# Reading a Binding Site: A Three-Helix Minibinder on an Mrr-Domain Protein

The most distinctive feature of this site is a tryptophan on a target helix, with a tyrosine directly before it in the chain. Large aromatic side chains like these offer a binder both a broad surface to lie against and, in the tyrosine's case, a polar group to satisfy. Around them the target presents several arginines, a loop with a valine at its center, and a second helical region where a leucine sits among charged neighbors.

The target is a bacterial restriction endonuclease type IV Mrr domain-containing protein.

Target sequence: MPPDWSDYQENAAVFFRGLGMHAETNASLSGVRTTHHVDVAVRSEHSGFSILWIVECKRWKTKVSKLHVLALRQIVTDLGADRGVLLCEAGVQSGAAEASNLTNVSISSLKALQSTAYEQIHAMRIRDLFDRVEACKVRYWAIPKTIRIECGLRPEVGDLSYSGANIIDVLSELLSKGLRGNYPITCDELRSTVARLPALYESSEVLLRILAPVVSELESRLEVGEAAFKETDSA

The binder is an 82-residue minibinder.

Starting binder sequence: MSFFEKIKDVLERLASDPDDDKFEDRFEDAVNIFILQAKDAAENPKSKKARKRLDKSAKYLNDLIEEYEKSQKKKKKKKKKK

The two are predicted to dock like this:
Amino acid sequence: MPPDWSDYQENAAVFFRGLGMHAETNASLSGVRTTHHVDVAVRSEHSGFSILWIVECKRWKTKVSKLHVLALRQIVTDLGADRGVLLCEAGVQSGAAEASNLTNVSISSLKALQSTAYEQIHAMRIRDLFDRVEACKVRYWAIPKTIRIECGLRPEVGDLSYSGANIIDVLSELLSKGLRGNYPITCDELRSTVARLPALYESSEVLLRILAPVVSELESRLEVGEAAFKETDSA
Amino acid sequence: MSFFEKIKDVLERLASDPDDDKFEDRFEDAVNIFILQAKDAAENPKSKKARKRLDKSAKYLNDLIEEYEKSQKKKKKKKKKK
Repeated sequence: MPPDWSDYQENAAVFFRGLGMHAETNASLSGVRTTHHVDVAVRSEHSGFSILWIVECKRWKTKVSKLHVLALRQIVTDLGADRGVLLCEAGVQSGAAEASNLTNVSISSLKALQSTAYEQIHAMRIRDLFDRVEACKVRYWAIPKTIRIECGLRPEVGDLSYSGANIIDVLSELLSKGLRGNYPITCDELRSTVARLPALYESSEVLLRILAPVVSELESRLEVGEAAFKETDSA
Repeated sequence: MSFFEKIKDVLERLASDPDDDKFEDRFEDAVNIFILQAKDAAENPKSKKARKRLDKSAKYLNDLIEEYEKSQKKKKKKKKKK
């Protein structure tokens, strides 16, 4: 079903607010020549600079014309705004794409903006997981052998349960490949089988969904081992 | 020395050497990988994939045995210098 028009404007505002920006729908802004009513006014401060973006939302089935782009360029200029964003779901006429080229007016869709931000959020989360696994490597080897065995981090020969070293190896391989972002990504079949993890990941979403809890489990097990080691030292 | 005898020999020498903890962990993990693949192949005797994984795990384990043997030659050379 097509979205309600006021829902689309509010969904756009919610998107920008989710990025940490201030977004006001149906904003009234004073320009040099006149007052403008814009669909969404987006404001942000970054490294001491104030940013103002003007977002115009086209109705569900409306293709963006050259005149729409030129009108938004005039509004952006009159308001002294940094950028204009024209959101549409129905696509653009060829003259519109040309009119926006090399300007501070962008044509996009809410879906495209969400997709781009989604990819950036995923990249940040993959880097976070990667850094945490690198820390887990140091923590794992800092726990004495006997305590690693006792706490279920290091299986003895014939014990086919959890192996911290194997999990770390699988996580390191998959997450380092995830940093590069060339999907699908794979890891060593033998190690993934023992880890009870898939050997192939189709997207960053799948990678994060599967690996985030695995990293958390590893960290939890390391906490147990570290506590046991501390207790042994304290006597 | 059979493959299994080599594995036993390396395990015994690693157990008596506290300086090789990281290699010991890797080697014992590789032995467990091999055991798991052998169990899987026995349970699925007609599976070419299971046999392929078993062969691969045996090769990896043999590569680690060779790595260990090379490291022991280096230790002998250090001892001679003293």

Every structure and every verdict on binding below was computed by a model, not measured at the bench.

## The site and the starting binder

The aromatic pair was Tyr140 and Trp141 of the target. The binder met it mainly with helix 2, where Lys22 lay against Trp141 and Asp25 reached Tyr140, Trp141, Arg148 and Arg154. Farther along that helix, the binder's Asn32 hydrogen-bonded to the backbone of the target's Glu156, Gly158 and Asp159, while Ile33 and Leu36 met Val194. Helix 3 covered the target's Leu190 and its charged surroundings. This was the first parent sequence.

## Trp141 and the length of helix 2

The first design carried one mutation, arginine in place of Lys22. The lysine had rested against the target's Trp141. The predicted binding call was no change, and the parent sequence stayed in place. Arg22 also rested against Trp141. Both side chains are long and positively charged, which probably explains why the swap mattered so little.

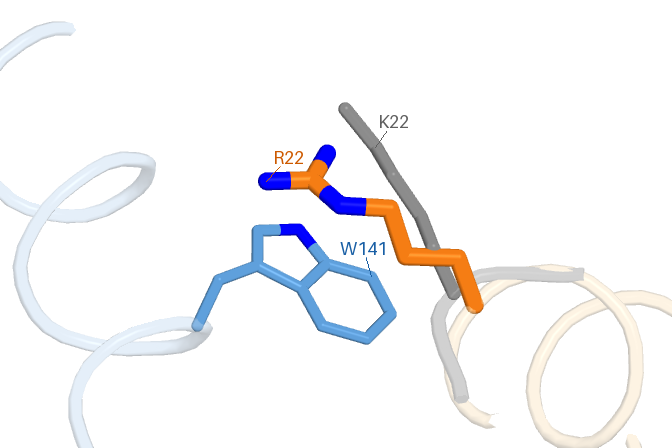
Arginine in place of the binder's Lys22, with the old side chain in gray, the new one in orange and the target's Trp141 in blue. Each close-up shows one of several predicted models, with close polar atoms joined by dashes; the description keeps to bonds found in a majority of the models.

The second design put leucine in place of Lys39, farther down helix 2, where the lysine had no lasting contact with the target. The Leu39 variant was predicted to engage the target less strongly than the parent sequence did, so it was set aside. Leu39 only grazed the target's Leu160, and the binder's Val31 gained packing against Val157. These contacts do not explain the loss.

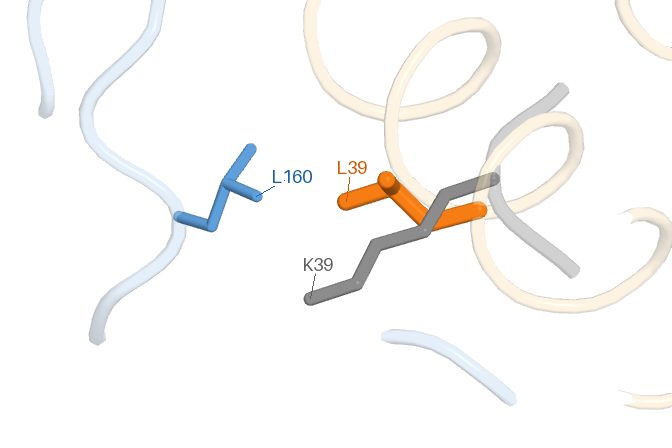
Leucine in place of the binder's Lys39, near the target's Leu160.

The third design paired lysine in place of Asp25 with asparagine in place of Lys56. Asp25 had bonded to Tyr140, packed around Trp141 and formed salt bridges with Arg148 and Arg154; Lys56, on helix 3, had packed against Leu190. Relative to the parent sequence, predicted binding deteriorated sharply, and the parent was kept. The model could not place this binder reliably, so there are no new contacts to interpret. A positive charge facing two target arginines is a plausible cause, but the mutations were not separated.

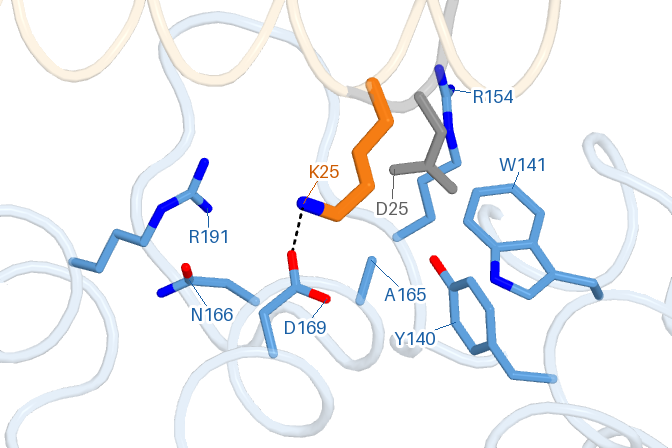
Lysine in place of the binder's Asp25, with the target's Tyr140, Trp141, Arg154, Ala165, Asn166, Asp169 and Arg191.

## Helix 3 at Leu190, and the binder's margins

The next design tested arginine in place of Lys56 alone. The lysine had packed against the target's Leu190. The binding call was a predicted no change, and the parent sequence stood. Arg56 kept that packing and added a salt bridge to Asp188. Since both residues are positively charged, the site may simply accept either one.

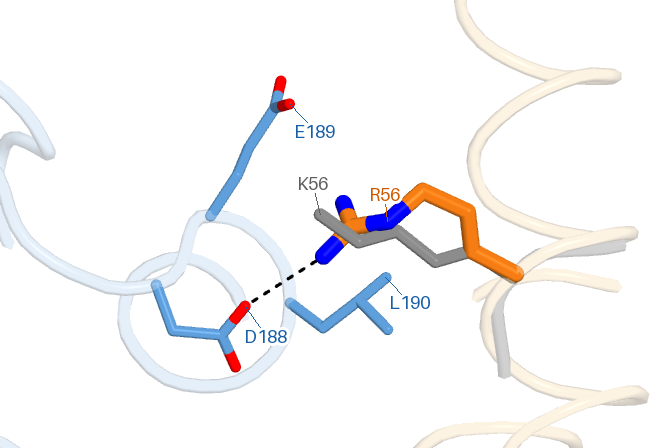
Arginine in place of the binder's Lys56, near the target's Asp188, Glu189 and Leu190.

Then came glutamate in place of Ser16, on helix 1, where the serine had no lasting contact with the target. The Glu16 variant was predicted to engage the target as strongly as the parent sequence did, and the parent was retained. Glu16 made no lasting contact either, which fits a position out of the target's reach.

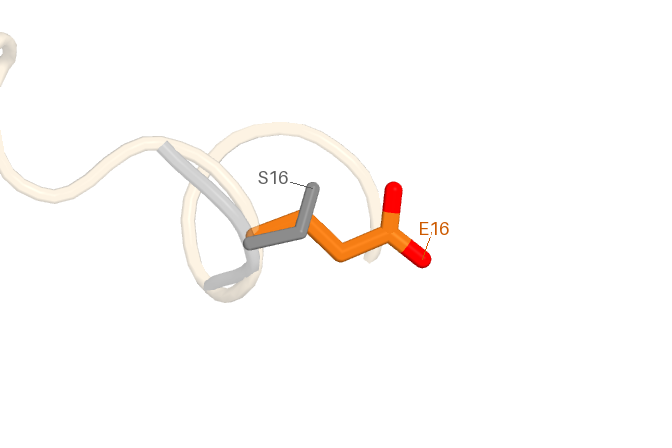
Glutamate in place of the binder's Ser16, with no target residue close enough to be drawn.

Threonine in place of Ile35 followed. This helix 2 isoleucine had made only slight contact with the target's Val157 and Gly158. Relative to the parent sequence, predicted binding deteriorated, and the mutation was not carried forward. Thr35 had no steady contact, and the binder's Asp21 lost its salt bridge with Arg154. The smaller nonpolar surface of threonine may have contributed.

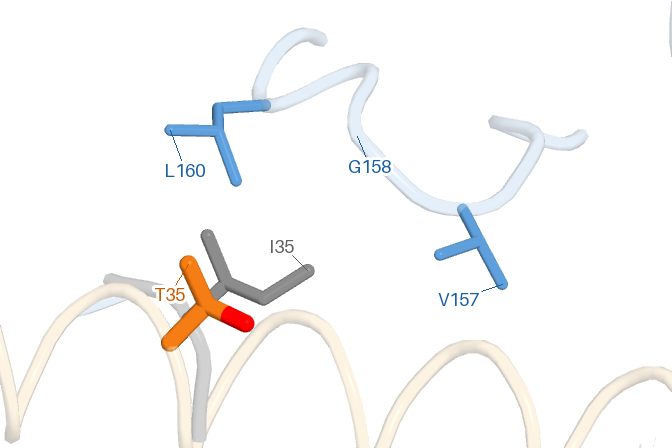
Threonine in place of the binder's Ile35, near the target's Val157, Gly158 and Leu160.

## Leu190 and its charged neighbors

Two mutations came together here: methionine in place of Gln37 on helix 2, and arginine in place of Tyr60 on helix 3. Gln37 had packed against the target's Leu190, and Tyr60 had hydrogen-bonded to Arg191. The binding call was a predicted gain, and this design became the parent sequence. Met37 packed against both Leu190 and Thr193. Arg60 packed against Leu190 and formed a salt bridge with Asp188, although it sat near the like-charged Arg191; the binder's Ser57 lost its contact with Leu190. Methionine's nonpolar side chain is a likely match for Leu190, but the pair shares the credit.

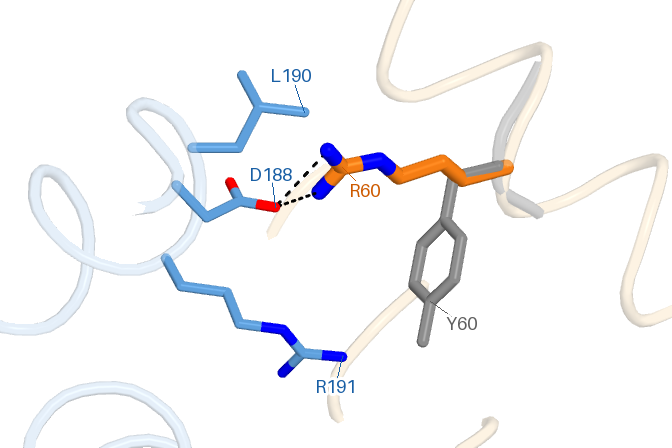
Arginine in place of the binder's Tyr60, near the target's Asp188, Leu190 and Arg191.

The following design changed the same two positions, with threonine in place of Met37 and tyrosine in place of Arg60. The contacts at stake were those just described. This variant was predicted to engage the target less strongly than the parent sequence did, and the parent was kept. Thr37 only skimmed Leu190, while Tyr60 again bonded to Arg191. The binder's Lys56 and Ser57 picked up contacts with Asp188 and Leu190 respectively, but Arg53 lost its packing and salt bridge with Glu189. Threonine's shorter side chain probably covered Leu190 less well, though its share of the loss is unknown.

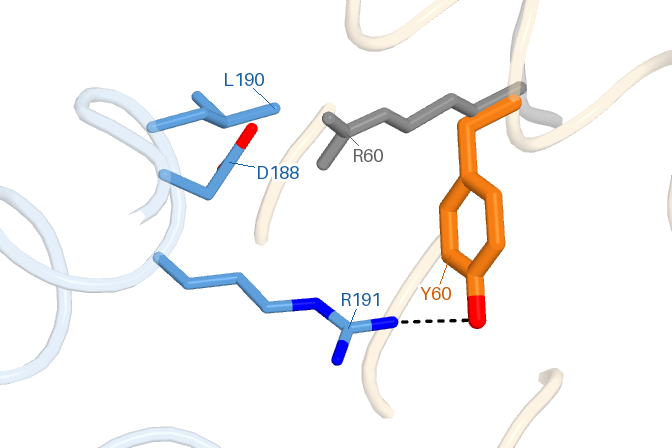
Tyrosine in place of the binder's Arg60, near the target's Asp188, Leu190 and Arg191.

## Charged anchors and the Val157 loop

Next, tyrosine replaced both Glu24 on helix 2 and Arg53 on helix 3. Glu24 had formed salt bridges with the target's Lys145 and Arg154; Arg53 had paired with Glu189 and packed against it and Leu190. Relative to the parent sequence, predicted binding deteriorated badly, and the parent remained. Tyr24 made only a faint contact with Lys145, whereas Tyr53 kept the packing but not the salt bridge. Elsewhere, the binder's Leu11, Asp21 and Asn32 each lost a contact. Removing two charges that faced opposite charges is a reasonable explanation, without a way to divide the blame.

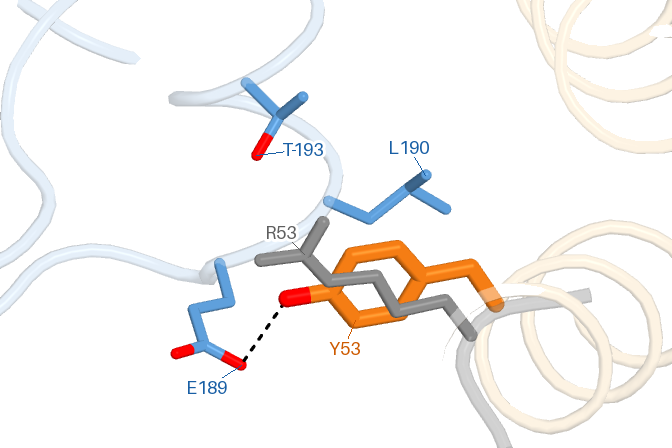
Tyrosine in place of the binder's Arg53, near the target's Glu189, Leu190 and Thr193.

Another helix 2 pair put tyrosine in place of Lys22 and tryptophan in place of Glu28. Lys22 had lain against Trp141; Glu28 had held a salt bridge with Arg154 and packed against Val157. The binding call was a predicted loss, leaving the parent sequence unchanged. Tyr22 still covered Trp141, and Trp28 spread across Ile149, Arg154, Pro155, Glu156 and Val157. More contact did not bring stronger predicted binding. Tryptophan's bulk may have been poorly accommodated, but this design cannot isolate it.

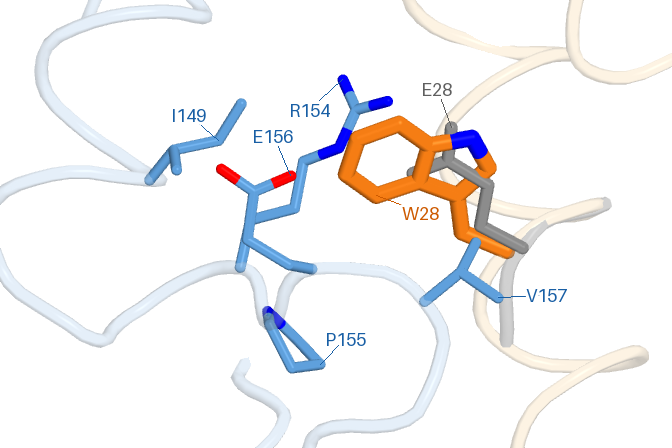
Tryptophan in place of the binder's Glu28, near the target's Ile149, Arg154, Pro155, Glu156 and Val157.

## The polar cluster at Tyr140 and Arg148

Glutamine in place of Asp25 was combined with tyrosine in place of Arg60. Asp25 had bonded to Tyr140, paired with Arg148 and packed against Tyr140, Trp141 and Arg154; Arg60 had met Asp188 and Leu190. This variant was predicted to engage the target as strongly as the parent sequence did, so the parent stayed. Gln25 hydrogen-bonded to Tyr140 and Arg148 and also reached Ala165, while Tyr60 bonded to Arg191. An uncharged polar side chain seemed able to serve at position 25, although the second mutation could have masked an effect.

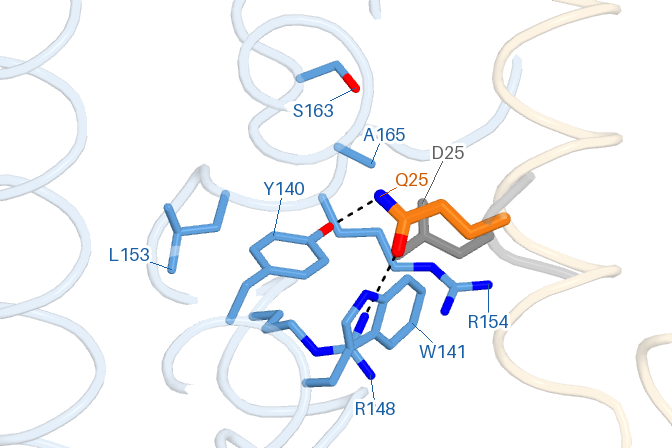
Glutamine in place of the binder's Asp25, with the target's Tyr140, Trp141, Arg148, Leu153, Arg154, Ser163 and Ala165.

Asparagine in place of Asp25 was then tested alone, against the same aspartate contacts. Relative to the parent sequence, predicted binding improved, and Asn25 was carried forward. It hydrogen-bonded to Tyr140 and Arg148 and packed against Trp141 and Arg154, giving up the salt bridge. The likely lesson is that polarity matters here more than a negative charge.

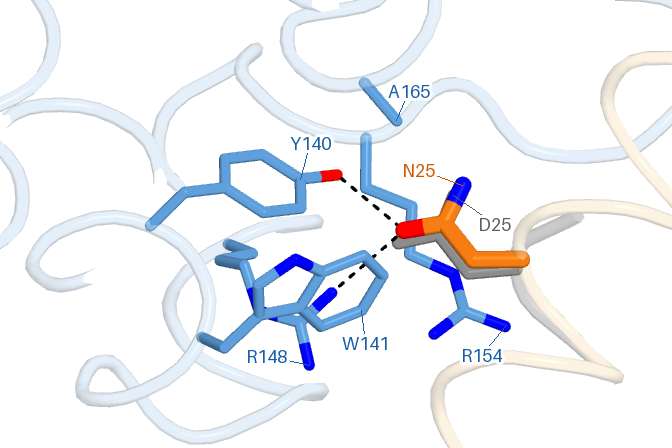
Asparagine in place of the binder's Asp25, near the target's Tyr140, Trp141, Arg148, Arg154 and Ala165.

## From Leu190 back to the Val157 loop

Arginine in place of Lys56 returned, now with proline in place of Lys73. Lys56 had packed against Leu190; Lys73, in the lysine-rich tail, had no lasting target contact. The binding call was a predicted no change, and the parent sequence was kept. Arg56 held Leu190 and formed a salt bridge with Glu189, while Pro73 remained out of contact. Keeping the positive charge at position 56 probably preserved what mattered there.

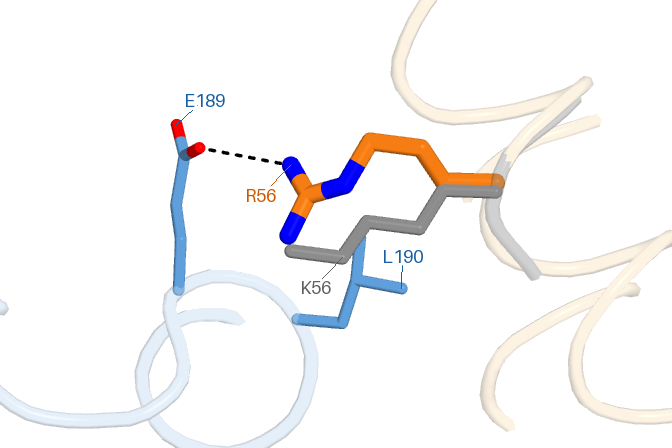
Arginine in place of the binder's Lys56, near the target's Glu189 and Leu190.

Threonine in place of Val31 was joined by proline in place of Arg60. Val31 had lightly touched Val157, and Arg60 had held Asp188 and Leu190. This variant was predicted to engage the target less strongly than the parent sequence did, and it was dropped. Thr31 kept the light touch, but Pro60 had no steady contact and the binder's Met37 lost Thr193. Proline has no charge to offer Asp188, which may account for part of the loss.

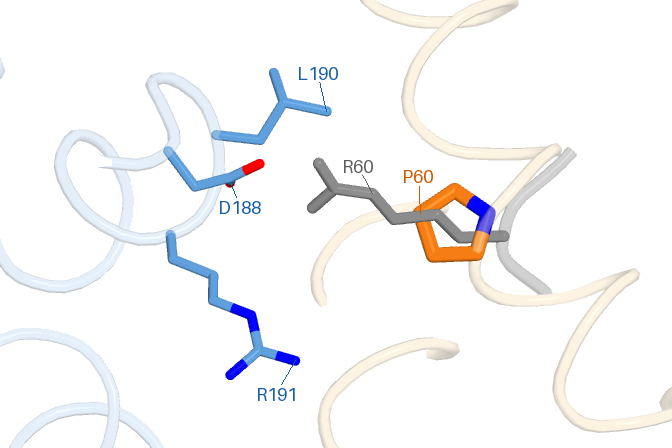
Proline in place of the binder's Arg60, near the target's Asp188, Leu190 and Arg191.

Glutamate in place of Ser16 came back alongside valine in place of Glu28. Ser16 had no lasting contact; Glu28 had bridged to Arg154 and packed against Val157. Relative to the parent sequence, predicted binding improved, and both mutations were carried forward. Val28 kept its packing against Val157, and the binder's Asn25 gained packing against Tyr140. The salt bridges to Arg154 from positions 21 and 28 were gone. Glu16 had been neutral alone in an earlier background, which points toward Val28, perhaps because a compact nonpolar side chain suits Val157.

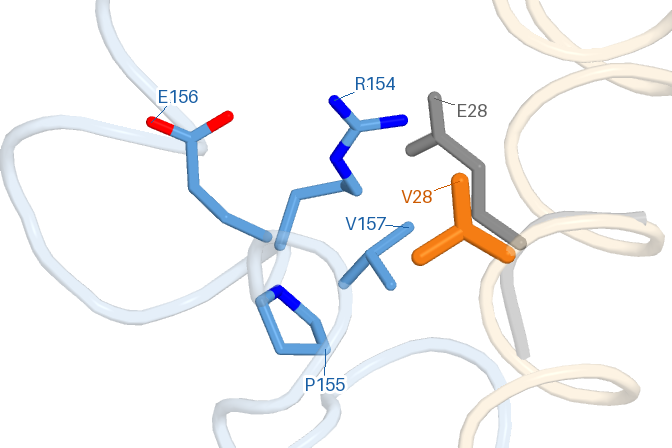
Valine in place of the binder's Glu28, near the target's Arg154, Pro155, Glu156 and Val157.

Two leucines changed next: asparagine in place of Leu11 on helix 1 and lysine in place of Leu36 on helix 2. Leu11 had packed against Val157, and Leu36 against Leu160, Thr193 and Val194. The binding call was a predicted no change, and the parent sequence stayed. Asn11 made only marginal contact with Val157, but Lys36 kept all three of its predecessor's neighbors. Lysine's long carbon chain may explain that. The binder's Asp21 and Val28 also gained packing, against Trp141 and Glu156.

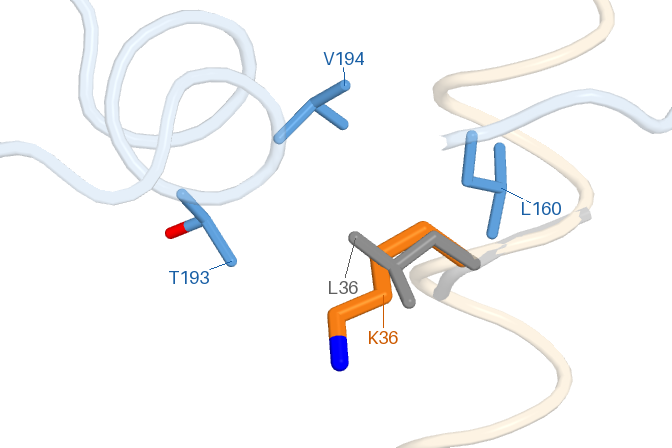
Lysine in place of the binder's Leu36, near the target's Leu160, Thr193 and Val194.

## Tyr140 and Arg191 together

This design placed glutamate at Asn25 and tryptophan at Arg60. Asn25 had bonded to Tyr140 and Arg148 while packing against Tyr140 and Trp141; Arg60 had paired with Asp188 and packed against Leu190. The variant was predicted to engage the target far less strongly than the parent sequence did, and the parent was retained. Glu25 actually gained contacts, including salt bridges with Arg148 and Arg154. Trp60 packed against Arg191 but lost Asp188 and Leu190. That loss may have contributed, yet the contacts do not explain so large a drop.

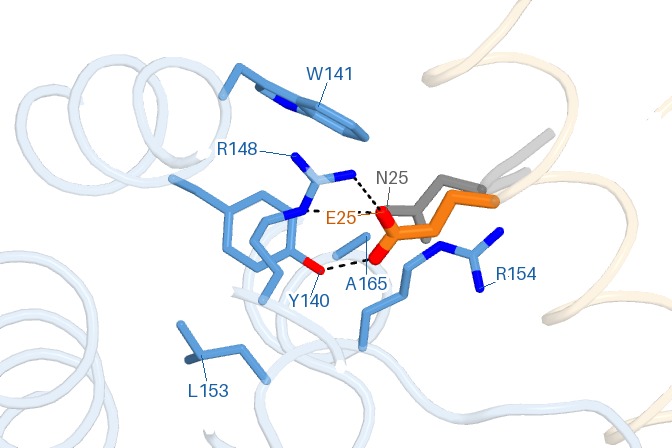
Glutamate in place of the binder's Asn25, with the target's Tyr140, Trp141, Arg148, Leu153, Arg154 and Ala165.

## The overall best design

The best design was the parent sequence that carried Glu16, Asn25, Val28, Met37 and Arg60. Its predicted binding was far better than the starting binder's, and the model placed its interface with confidence.

Final binder sequence: MSFFEKIKDVLERLAEDPDDDKFENRFVDAVNIFILMAKDAAENPKSKKARKRLDKSAKRLNDLIEEYEKSQKKKKKKKKKK

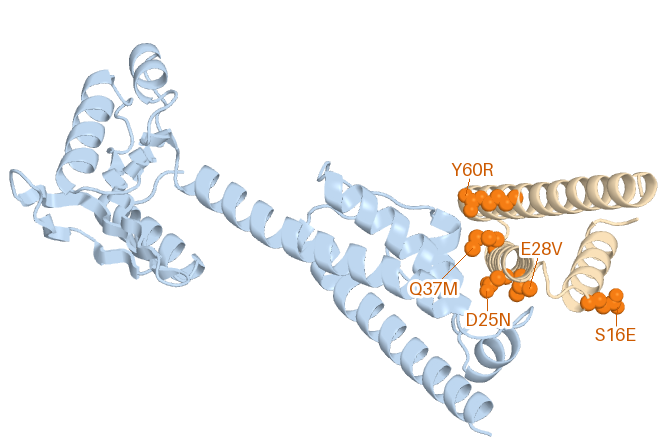
The whole final complex, with the target in pale blue, the binder in pale orange and the side chains that differ from the start as orange spheres.

## What this target wants from a binder

At the aromatic end, the predictions favored a long, positively charged side chain at position 22 against the target's Trp141; lysine and arginine served equally. Position 25 favored a compact, uncharged polar residue that could bond to Tyr140 and Arg148. Asparagine was the clearest case, having been tested alone. Lysine and glutamate there both belonged to designs with much weaker predicted binding, but each had a companion mutation.

Near the target's Val157, the predictions leaned toward a small nonpolar residue at position 28 and against tryptophan, with some doubt because each was tested in a pair. Ile35 was worth keeping even though its contact was slight. Asn32 bonded to the loop's backbone in the final model, but it was never mutated, so its importance remains untested.

Around Leu190, methionine at position 37 and arginine at position 60 were favored as a pair. Arginine's advantage at 60 was not isolated, and tyrosine there was tolerated when glutamine stood at 25. Position 56 accepted either lysine or arginine. Keeping Glu24 opposite Lys145 and Arg53 opposite Glu189 also looked prudent, since replacing both with tyrosine brought a large predicted loss.

The broader advice is to match charge and size locally rather than to collect contacts. The predictions did not reward every added salt bridge or every larger surface, and leucine at position 39 was unfavorable for reasons the contacts do not reveal.